Nanobody edits against a UBA domain-containing protein from Strongyloidea

A methionine at the end of a helix, followed by a glycine and a phenylalanine in a loop, marks the binding site on this UBA domain-containing protein from Strongyloidea. The binder is a 123-residue nanobody, numbered sequentially rather than by an antibody scheme. All structures and binding outcomes here are computed, not measured.

Target sequence: MYFLGYHSIAIVNVRYFATEAIKLKYQDPEVLYASQLEQLAGMGFSNRAQNIAALRASFGDLNAAVERLLNSP

Starting nanobody: QVQLVETGGGLVQAGGSLRLSCAASGSISKGNNYGWFRQAPGKEREFVATIQGDDSEPYYADSVKGRFTISRDNGKNMVYLQMHSLKPEDTAIYYCAAWYVGPPPTTSKGVYWGQGTQVTVSS

The two are predicted to dock like this:
């Protein structure tokens, strides 16, 4: 096993997995909106499914999601 | 039957302080969440601070952390926003809002807004 070849393969693999992990995060709303979901929970919006729906409809914009949650019928 | 009335707004110089009050009347339960929101001219309304009914720590917008403090007095049905180190960009109409911790009764909207109080920060 060559040192240079091993280090190159490891570096490529780390970047590949990081790229795939980022893609998976942006598909799963619990990962994609993790920060916004935490903020909504901290604000007192306890319905997780509603929070996800509001964030999806507002393309992850927290302020728009809050307006949807507070002005929805 | 729930009414929220904001008071304490006014004109203040940059670096100054104001305390906003929100009086809740009617059948608001002590389990409600409360929040302060603001809308500057030509901008969307944005959240400022929220306080939950279950003694959770208050939550703040990044733009006001360390300068604003939200608090509540459940015995008086009052919510306060203490503002320090005010900046011209804090100029807005400030709204108090209340919503249920859990699902509202089926005949209720579950969210209430006040009429707003103007805060103007001059340089």

In the starting model, the nanobody's F47, T50, Q52 and Y59 surround target M43, while its N33, W99 and V101 meet the target's G44–S46 loop. Binder F37, W99, V111 and W113 touch L70 on a nearby target helix, and binder R45 forms a salt bridge with target E67. Each mutant is built on the current lead, initially the starting design, and compared with it. Edits are always to the nanobody.

1. Predicted binding under G102Q is essentially preserved. Position 102 lies in CDR3 and makes no steady contact with the target as either glycine or glutamine, so the added amide finds no partner. The edit is not kept.

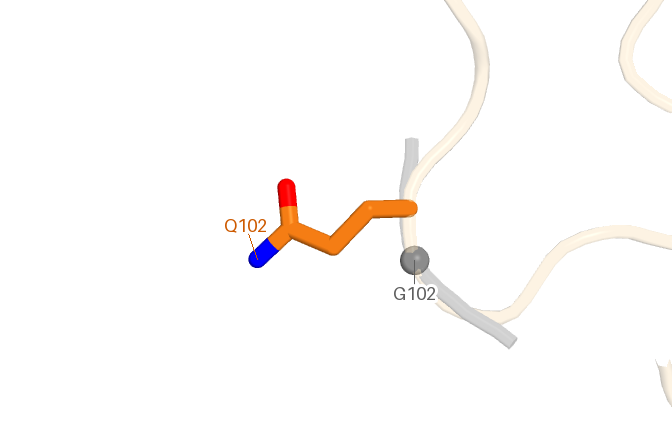
G102Q, with the old side chain gray and the new one orange; target residues, blue in these close-ups, are too distant to be drawn here. Dashes in these pictures mark polar contacts in a single prediction; a bond that most other predictions lack is treated as absent in the text.

2. Versus the current lead, N33I with Y59S is predicted to bind worse. In the lead, N33 of CDR1 hydrogen-bonds to the backbone of target G44, and Y59 of CDR2 hydrogen-bonds to target Q39 while resting against Q39, G42 and M43. Isoleucine has no polar side chain and serine has little reach, so either may contribute. The mutant cannot be placed reliably on the target and is dropped.

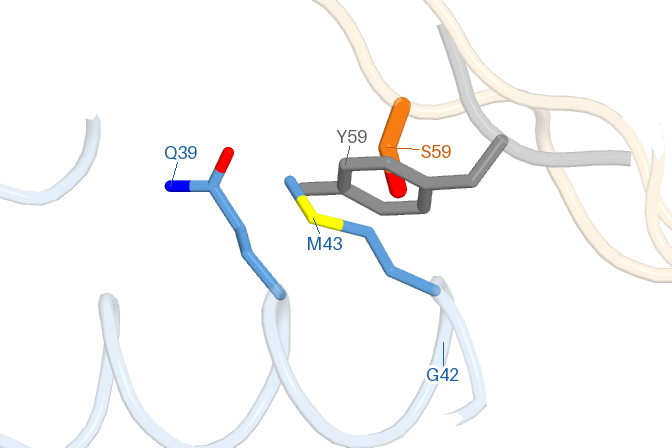
Y59S beside target Q39, G42 and M43.

3. With T50S and V101W, modelled binding deteriorates sharply. Binder T50, in CDR2, touches target M43, and serine lacks its methyl group. Binder V101, in CDR3, hydrogen-bonds to target S46 through its backbone, which tryptophan could also do unless its bulk displaces the loop. No dependable pose separates these possibilities, and neither edit is kept.

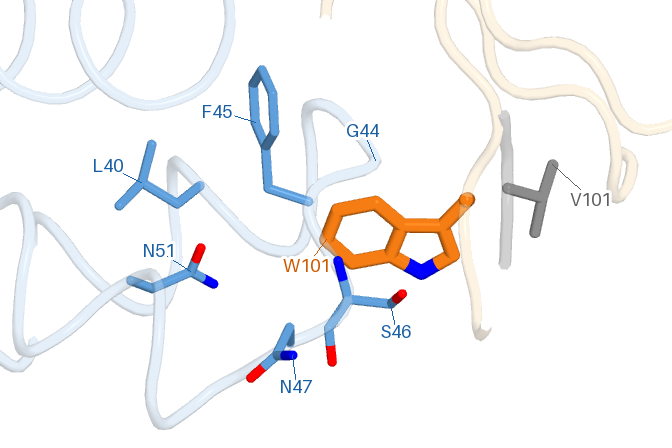
V101W laid onto the earlier pose, near target G44, F45, S46 and N47.

4. The predicted effect of T50W with V101Q is strongly unfavorable. The same contacts, to target M43 and S46, are at stake. A tryptophan may crowd the methionine that threonine fits against, and glutamine makes position 101 longer and polar. The mutant's placement is uncertain, and the lead stands.

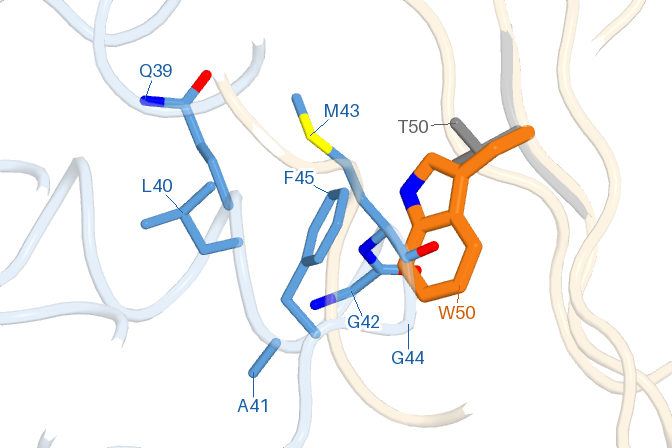
T50W laid onto the earlier pose, near target G42, M43, G44 and F45.

5. The N33S, W99M mutant is expected to bind far less strongly than the current lead. Binder W99, in CDR3, hydrogen-bonds to the backbone of target G44 and lies against F45 and L70. Methionine is hydrophobic but has neither the broad ring nor its NH, and serine may be too short to replace N33 at G44. The model finds no convincing pose, and the pair is discarded.

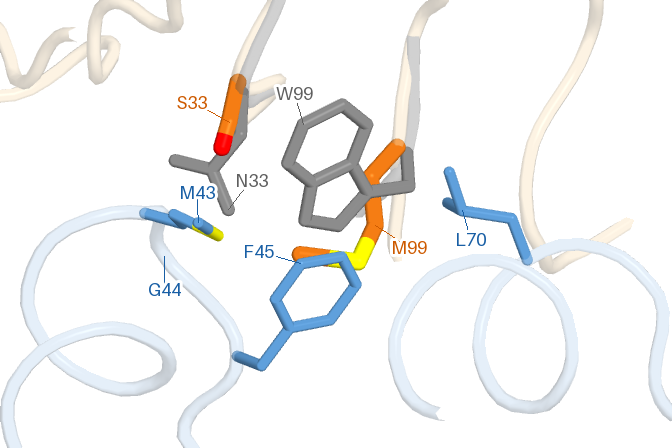
W99M and N33S laid onto the earlier pose, with target M43, G44, F45 and L70.

6. For Y59H with W99F, the prediction is worse binding. Both positions stay aromatic, but histidine may fall short of target Q39, and phenylalanine cannot donate a hydrogen bond to target G44. These are inferences from the lead's contacts, since the mutant's own pose is unresolved. The lead is unchanged.

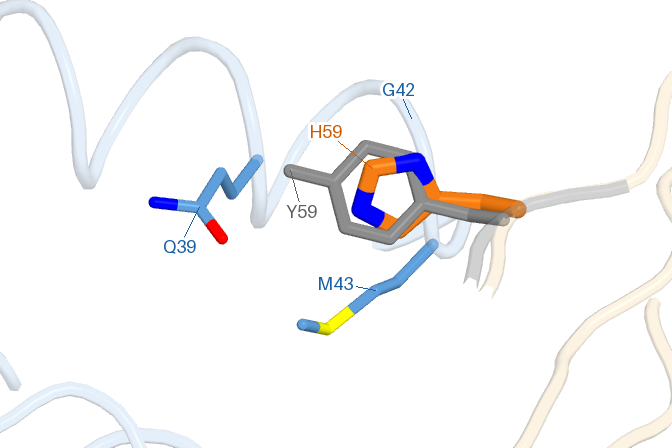
Y59H beside target Q39, G42 and M43.

7. Computed binding under Y59H with W99L is severely impaired, and the mutant, which has no reliable pose, is dropped. It differs from the previous one only at position 99. The larger loss suggests that, alongside H59, an aromatic ring covers target F45 and L70 better than leucine does.

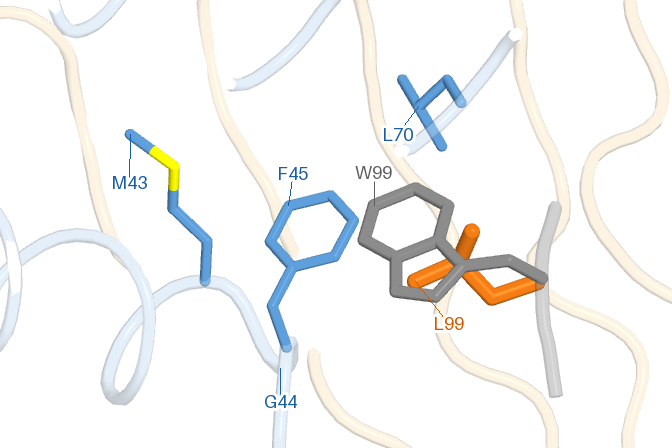
W99L laid onto the earlier pose, with target M43, G44, F45 and L70.

8. Against the current lead, W99F with V111I is predicted to bind far worse. Both original CDR3 residues touch target L70. Phenylalanine shrinks one side chain and removes its hydrogen bond to target G44, while isoleucine lengthens the other. The extra carbon apparently offers no rescue, although there is no trustworthy pose to inspect. Neither edit is kept.

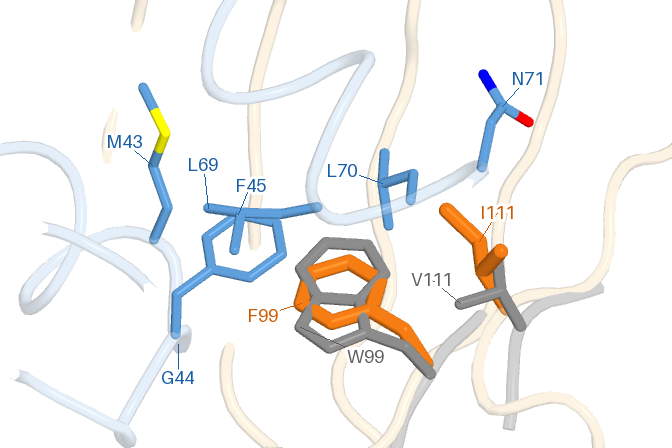
W99F and V111I laid onto the earlier pose, near target G44, F45, L69 and L70.

9. With T50S and Y59I, predicted binding falls steeply. The pair trims two side chains that meet target M43 and removes the hydroxyl that bonds to target Q39. Thinner cover over the methionine is a possible cause, but the complex is too uncertain to show it or to divide the loss between the edits. The lead stands.

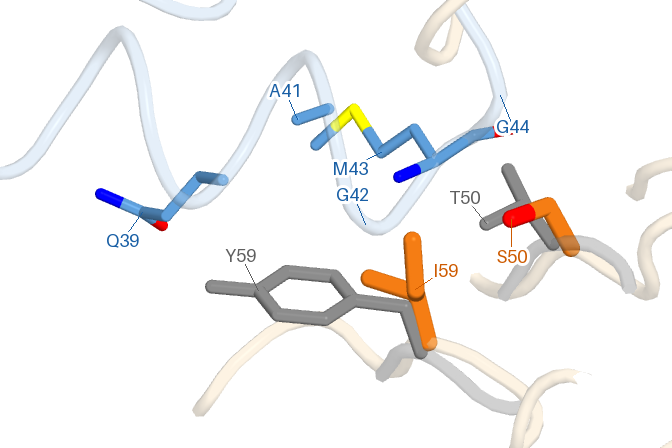
Y59I and T50S laid onto the earlier pose, near target Q39, G42, M43 and G44.

10. The modelled effect of T50L with W99V is strongly unfavorable. Leucine puts a larger, wholly nonpolar group beside target M43. Valine is probably too small to span target F45 and L70, and its side chain cannot bond to G44. The mutant has no well-defined docking position and is discarded.

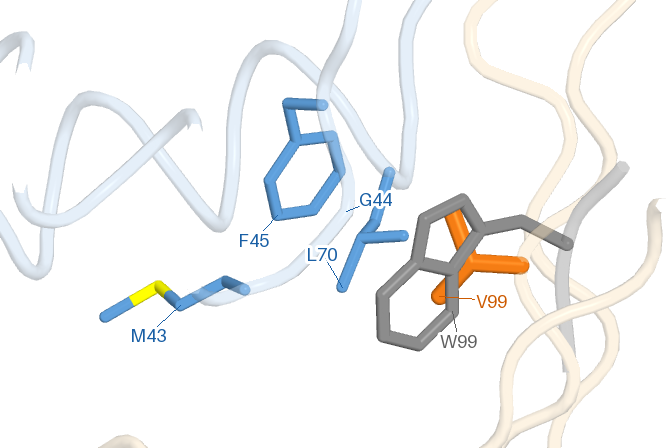
W99V laid onto the earlier pose, with target M43, G44, F45 and L70.

11. The Y59S, W99M mutant is expected to bind much less strongly than the current lead, which is retained. It removes the rings that meet target Q39 and M43 on one side and F45 and L70 on the other, and no reliable pose remains. Y59S costs less when paired with N33I in mutant 2, suggesting that W99M is the more damaging companion.

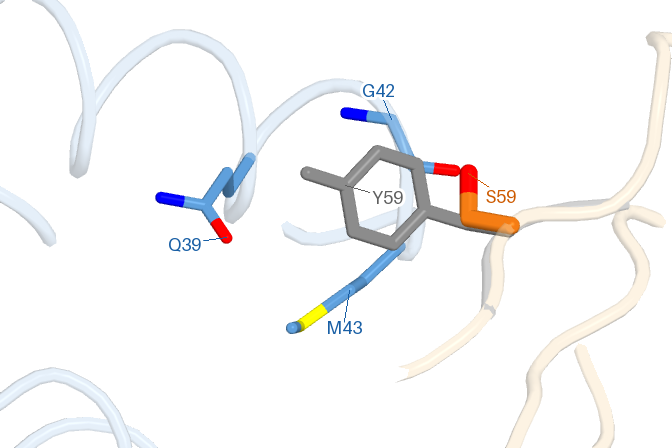
Y59S laid onto the earlier pose, with target Q39, G42 and M43.

12. For S56R, the prediction is little or no change. Neither serine nor arginine at this CDR2 position holds a steady contact with the target, so the added length and charge appear unused in this mutant. The edit is not kept.

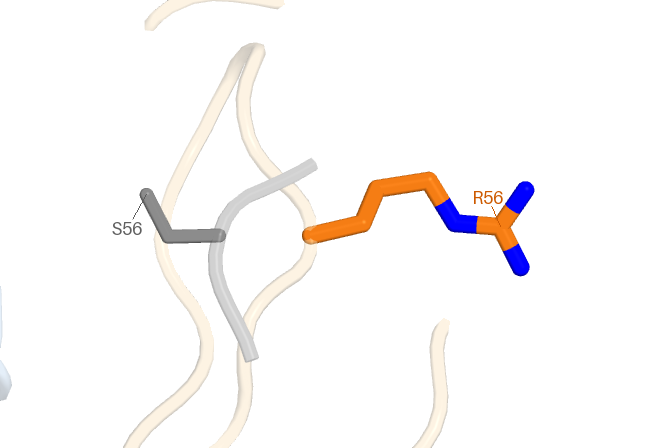
S56R, with the old binder laid onto the new pose and no target residue close enough to draw.

13. Predicted binding under Q52T is improved. Binder Q52, in CDR2, hydrogen-bonds to the backbone of target A41 and G42 and leans on M43 and G44, whereas threonine only grazes G42, M43 and G44. The gains appear elsewhere: binder R45 settles against target E67, binder F47 reaches target L62, and binder K109 hydrogen-bonds to the backbone of target S72. The shorter side chain may let the whole nanobody seat better. This mutant becomes the current lead.

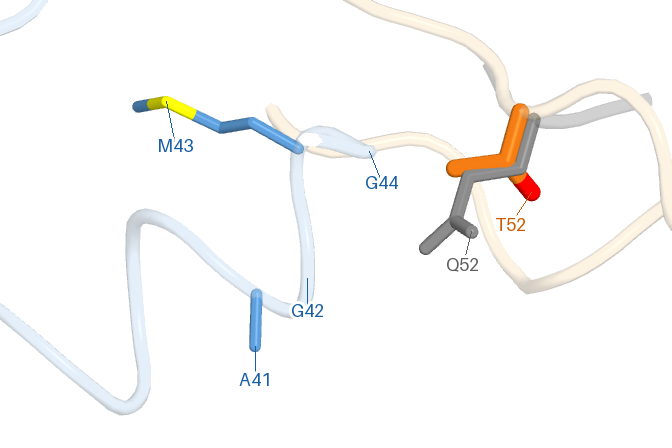
Q52T beside target A41, G42, M43 and G44.

14. Versus the current lead, N33S with Y59G is predicted to bind far worse. Glycine removes the entire side chain that meets target Q39 and M43, and serine shortens the one that bonds to target G44. Either loss could matter, and the mutant cannot be positioned with confidence. Both edits are dropped.

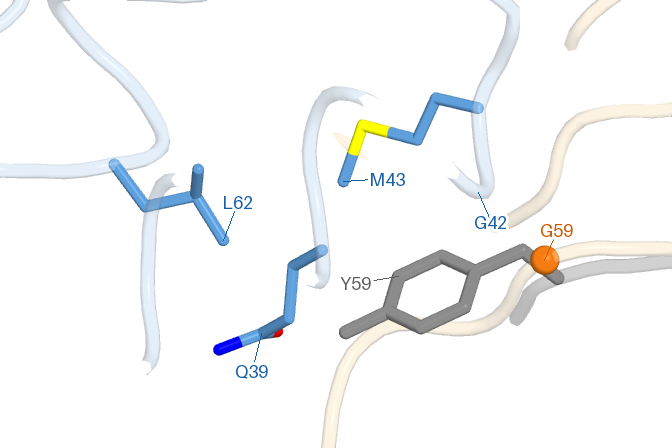
Y59G near target Q39, G42, M43 and L62.

15. With G102Q, now on the Q52T background, modelled binding deteriorates. Position 102 still makes no steady contact, but binder K109 loses its hydrogen bond to target S72. Replacing glycine may alter the shape of CDR3, which could matter more now that K109 is engaged than it does in mutant 1. Glycine stays.

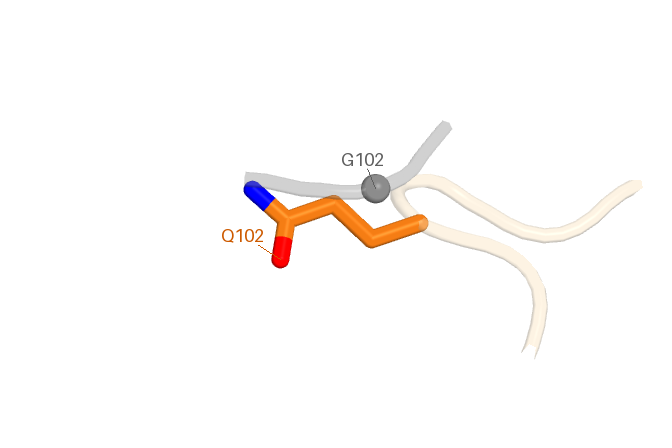
G102Q, with no target residue close enough to draw.

16. The predicted effect of K109P is unfavorable. In the lead, this CDR3 lysine hydrogen-bonds to the backbone of target L69, S72 and P73, where the last helix gives way to the chain end. An amino group suits such exposed carbonyls. Proline makes no steady contact and may also constrain the loop, so lysine is retained.

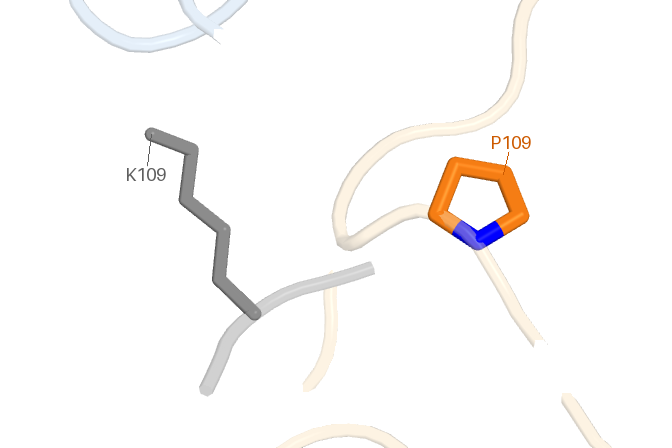
K109P, with the old binder laid onto the new pose and no target residue close enough to draw.

17. The T50M, Y59K mutant is expected to bind far less strongly than the current lead. Both compact T50 and the ring of Y59 touch target M43, and Y59 also bonds to target Q39. Their replacements are long and flexible, and one brings a charge near the hydrophobic methionine. Either may fit poorly, but no credible pose confirms this. The lead is unchanged.

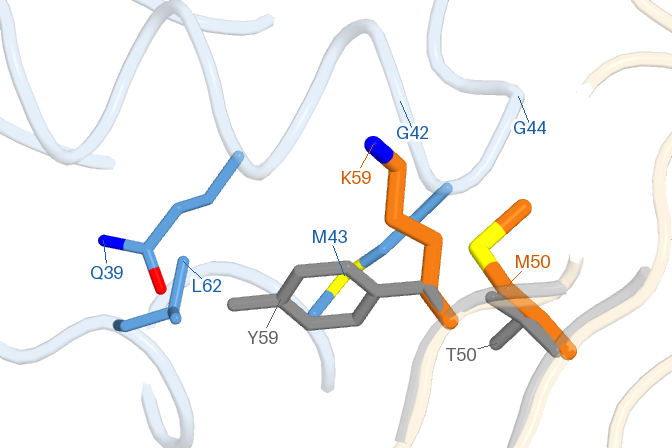
Y59K and T50M laid onto the earlier pose, near target Q39, G42, M43 and L62.

18. For I28A with G110T, the prediction is better binding. Neither position 28 in CDR1 nor position 110 in CDR3 touches the target steadily, before or after, so the contacts do not explain the gain. An effect on loop shape is possible, as 110 sits between the contacting residues K109 and V111, but neither edit is tested alone. Both enter the current lead.

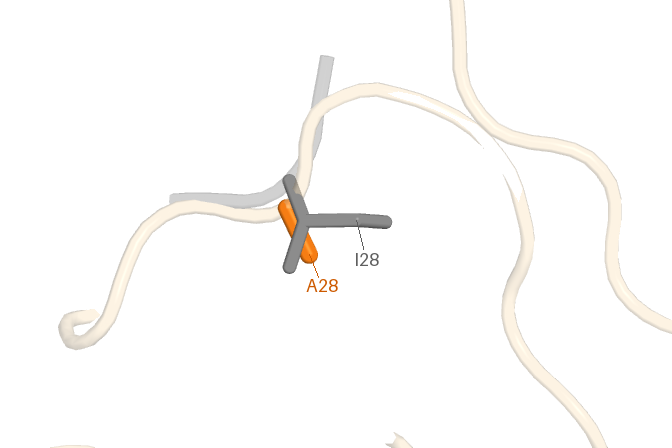
I28A, with no target residue close enough to draw.

19. Computed binding under S56R with Y59I is improved. Arginine now hydrogen-bonds to the backbone of target A41 and lies against G42, where serine has no contact. Isoleucine gives up the tyrosine's contacts with target Q39 and covers G42 and M43. Binder T52 closes onto target M43, V101 meets target F45, and the W99 hydrogen bond moves from the G44 backbone to that of M43. Compare S56R alone in mutant 12 and Y59I with T50S in mutant 9: their value appears to depend on the surrounding residues, and the credit cannot be divided. Both are kept.

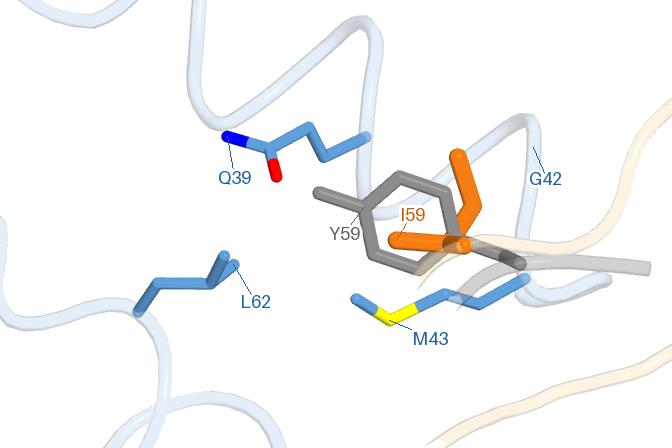
Y59I near target Q39, G42, M43 and L62.

The best design is mutant 19, carrying I28A, Q52T, S56R, Y59I and G110T. It is predicted to bind far better than the starting nanobody, with moderate confidence in the modelled interface.

Final nanobody: QVQLVETGGGLVQAGGSLRLSCAASGSASKGNNYGWFRQAPGKEREFVATITGDDREPIYADSVKGRFTISRDNGKNMVYLQMHSLKPEDTAIYYCAAWYVGPPPTTSKTVYWGQGTQVTVSS

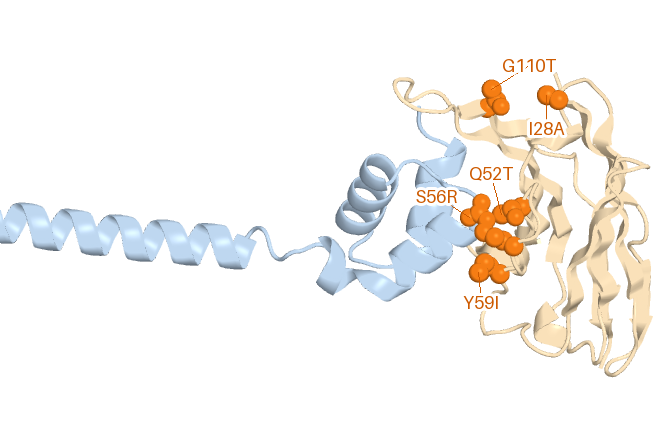
The final complex, with the target pale blue, the binder pale orange and side chains that differ from the start as orange spheres.

The predictions favor a close, largely nonpolar enclosure of target M43, formed by binder F47, T50, T52 and I59. Position 52 does better with threonine than with glutamine, despite the hydrogen bonds given up. Position 59 need not be aromatic or reach target Q39, at least when isoleucine is accompanied by R56 and the other retained edits. The second hydrophobic surface, target F45 and L70, is served by W99, supported by F37, V101, V111 and W113. Tryptophan appears to suit position 99 because it combines a broad ring with a hydrogen-bond donor.

Around these patches, the models favor donors that reach the target's backbone: N33 to G44, R56 to A41, and K109 to L69, S72 and P73. The framework adds the R45 salt bridge to target E67 and backbone hydrogen bonds to target N63, although edits there are untested.

The models disfavor proline at 109 and, once T52 is present, glutamine at 102. Every mutant that replaces N33, T50, W99, V101 or V111 is also predicted to bind worse, so these are best retained, with the caveat that each is only ever changed alongside another residue.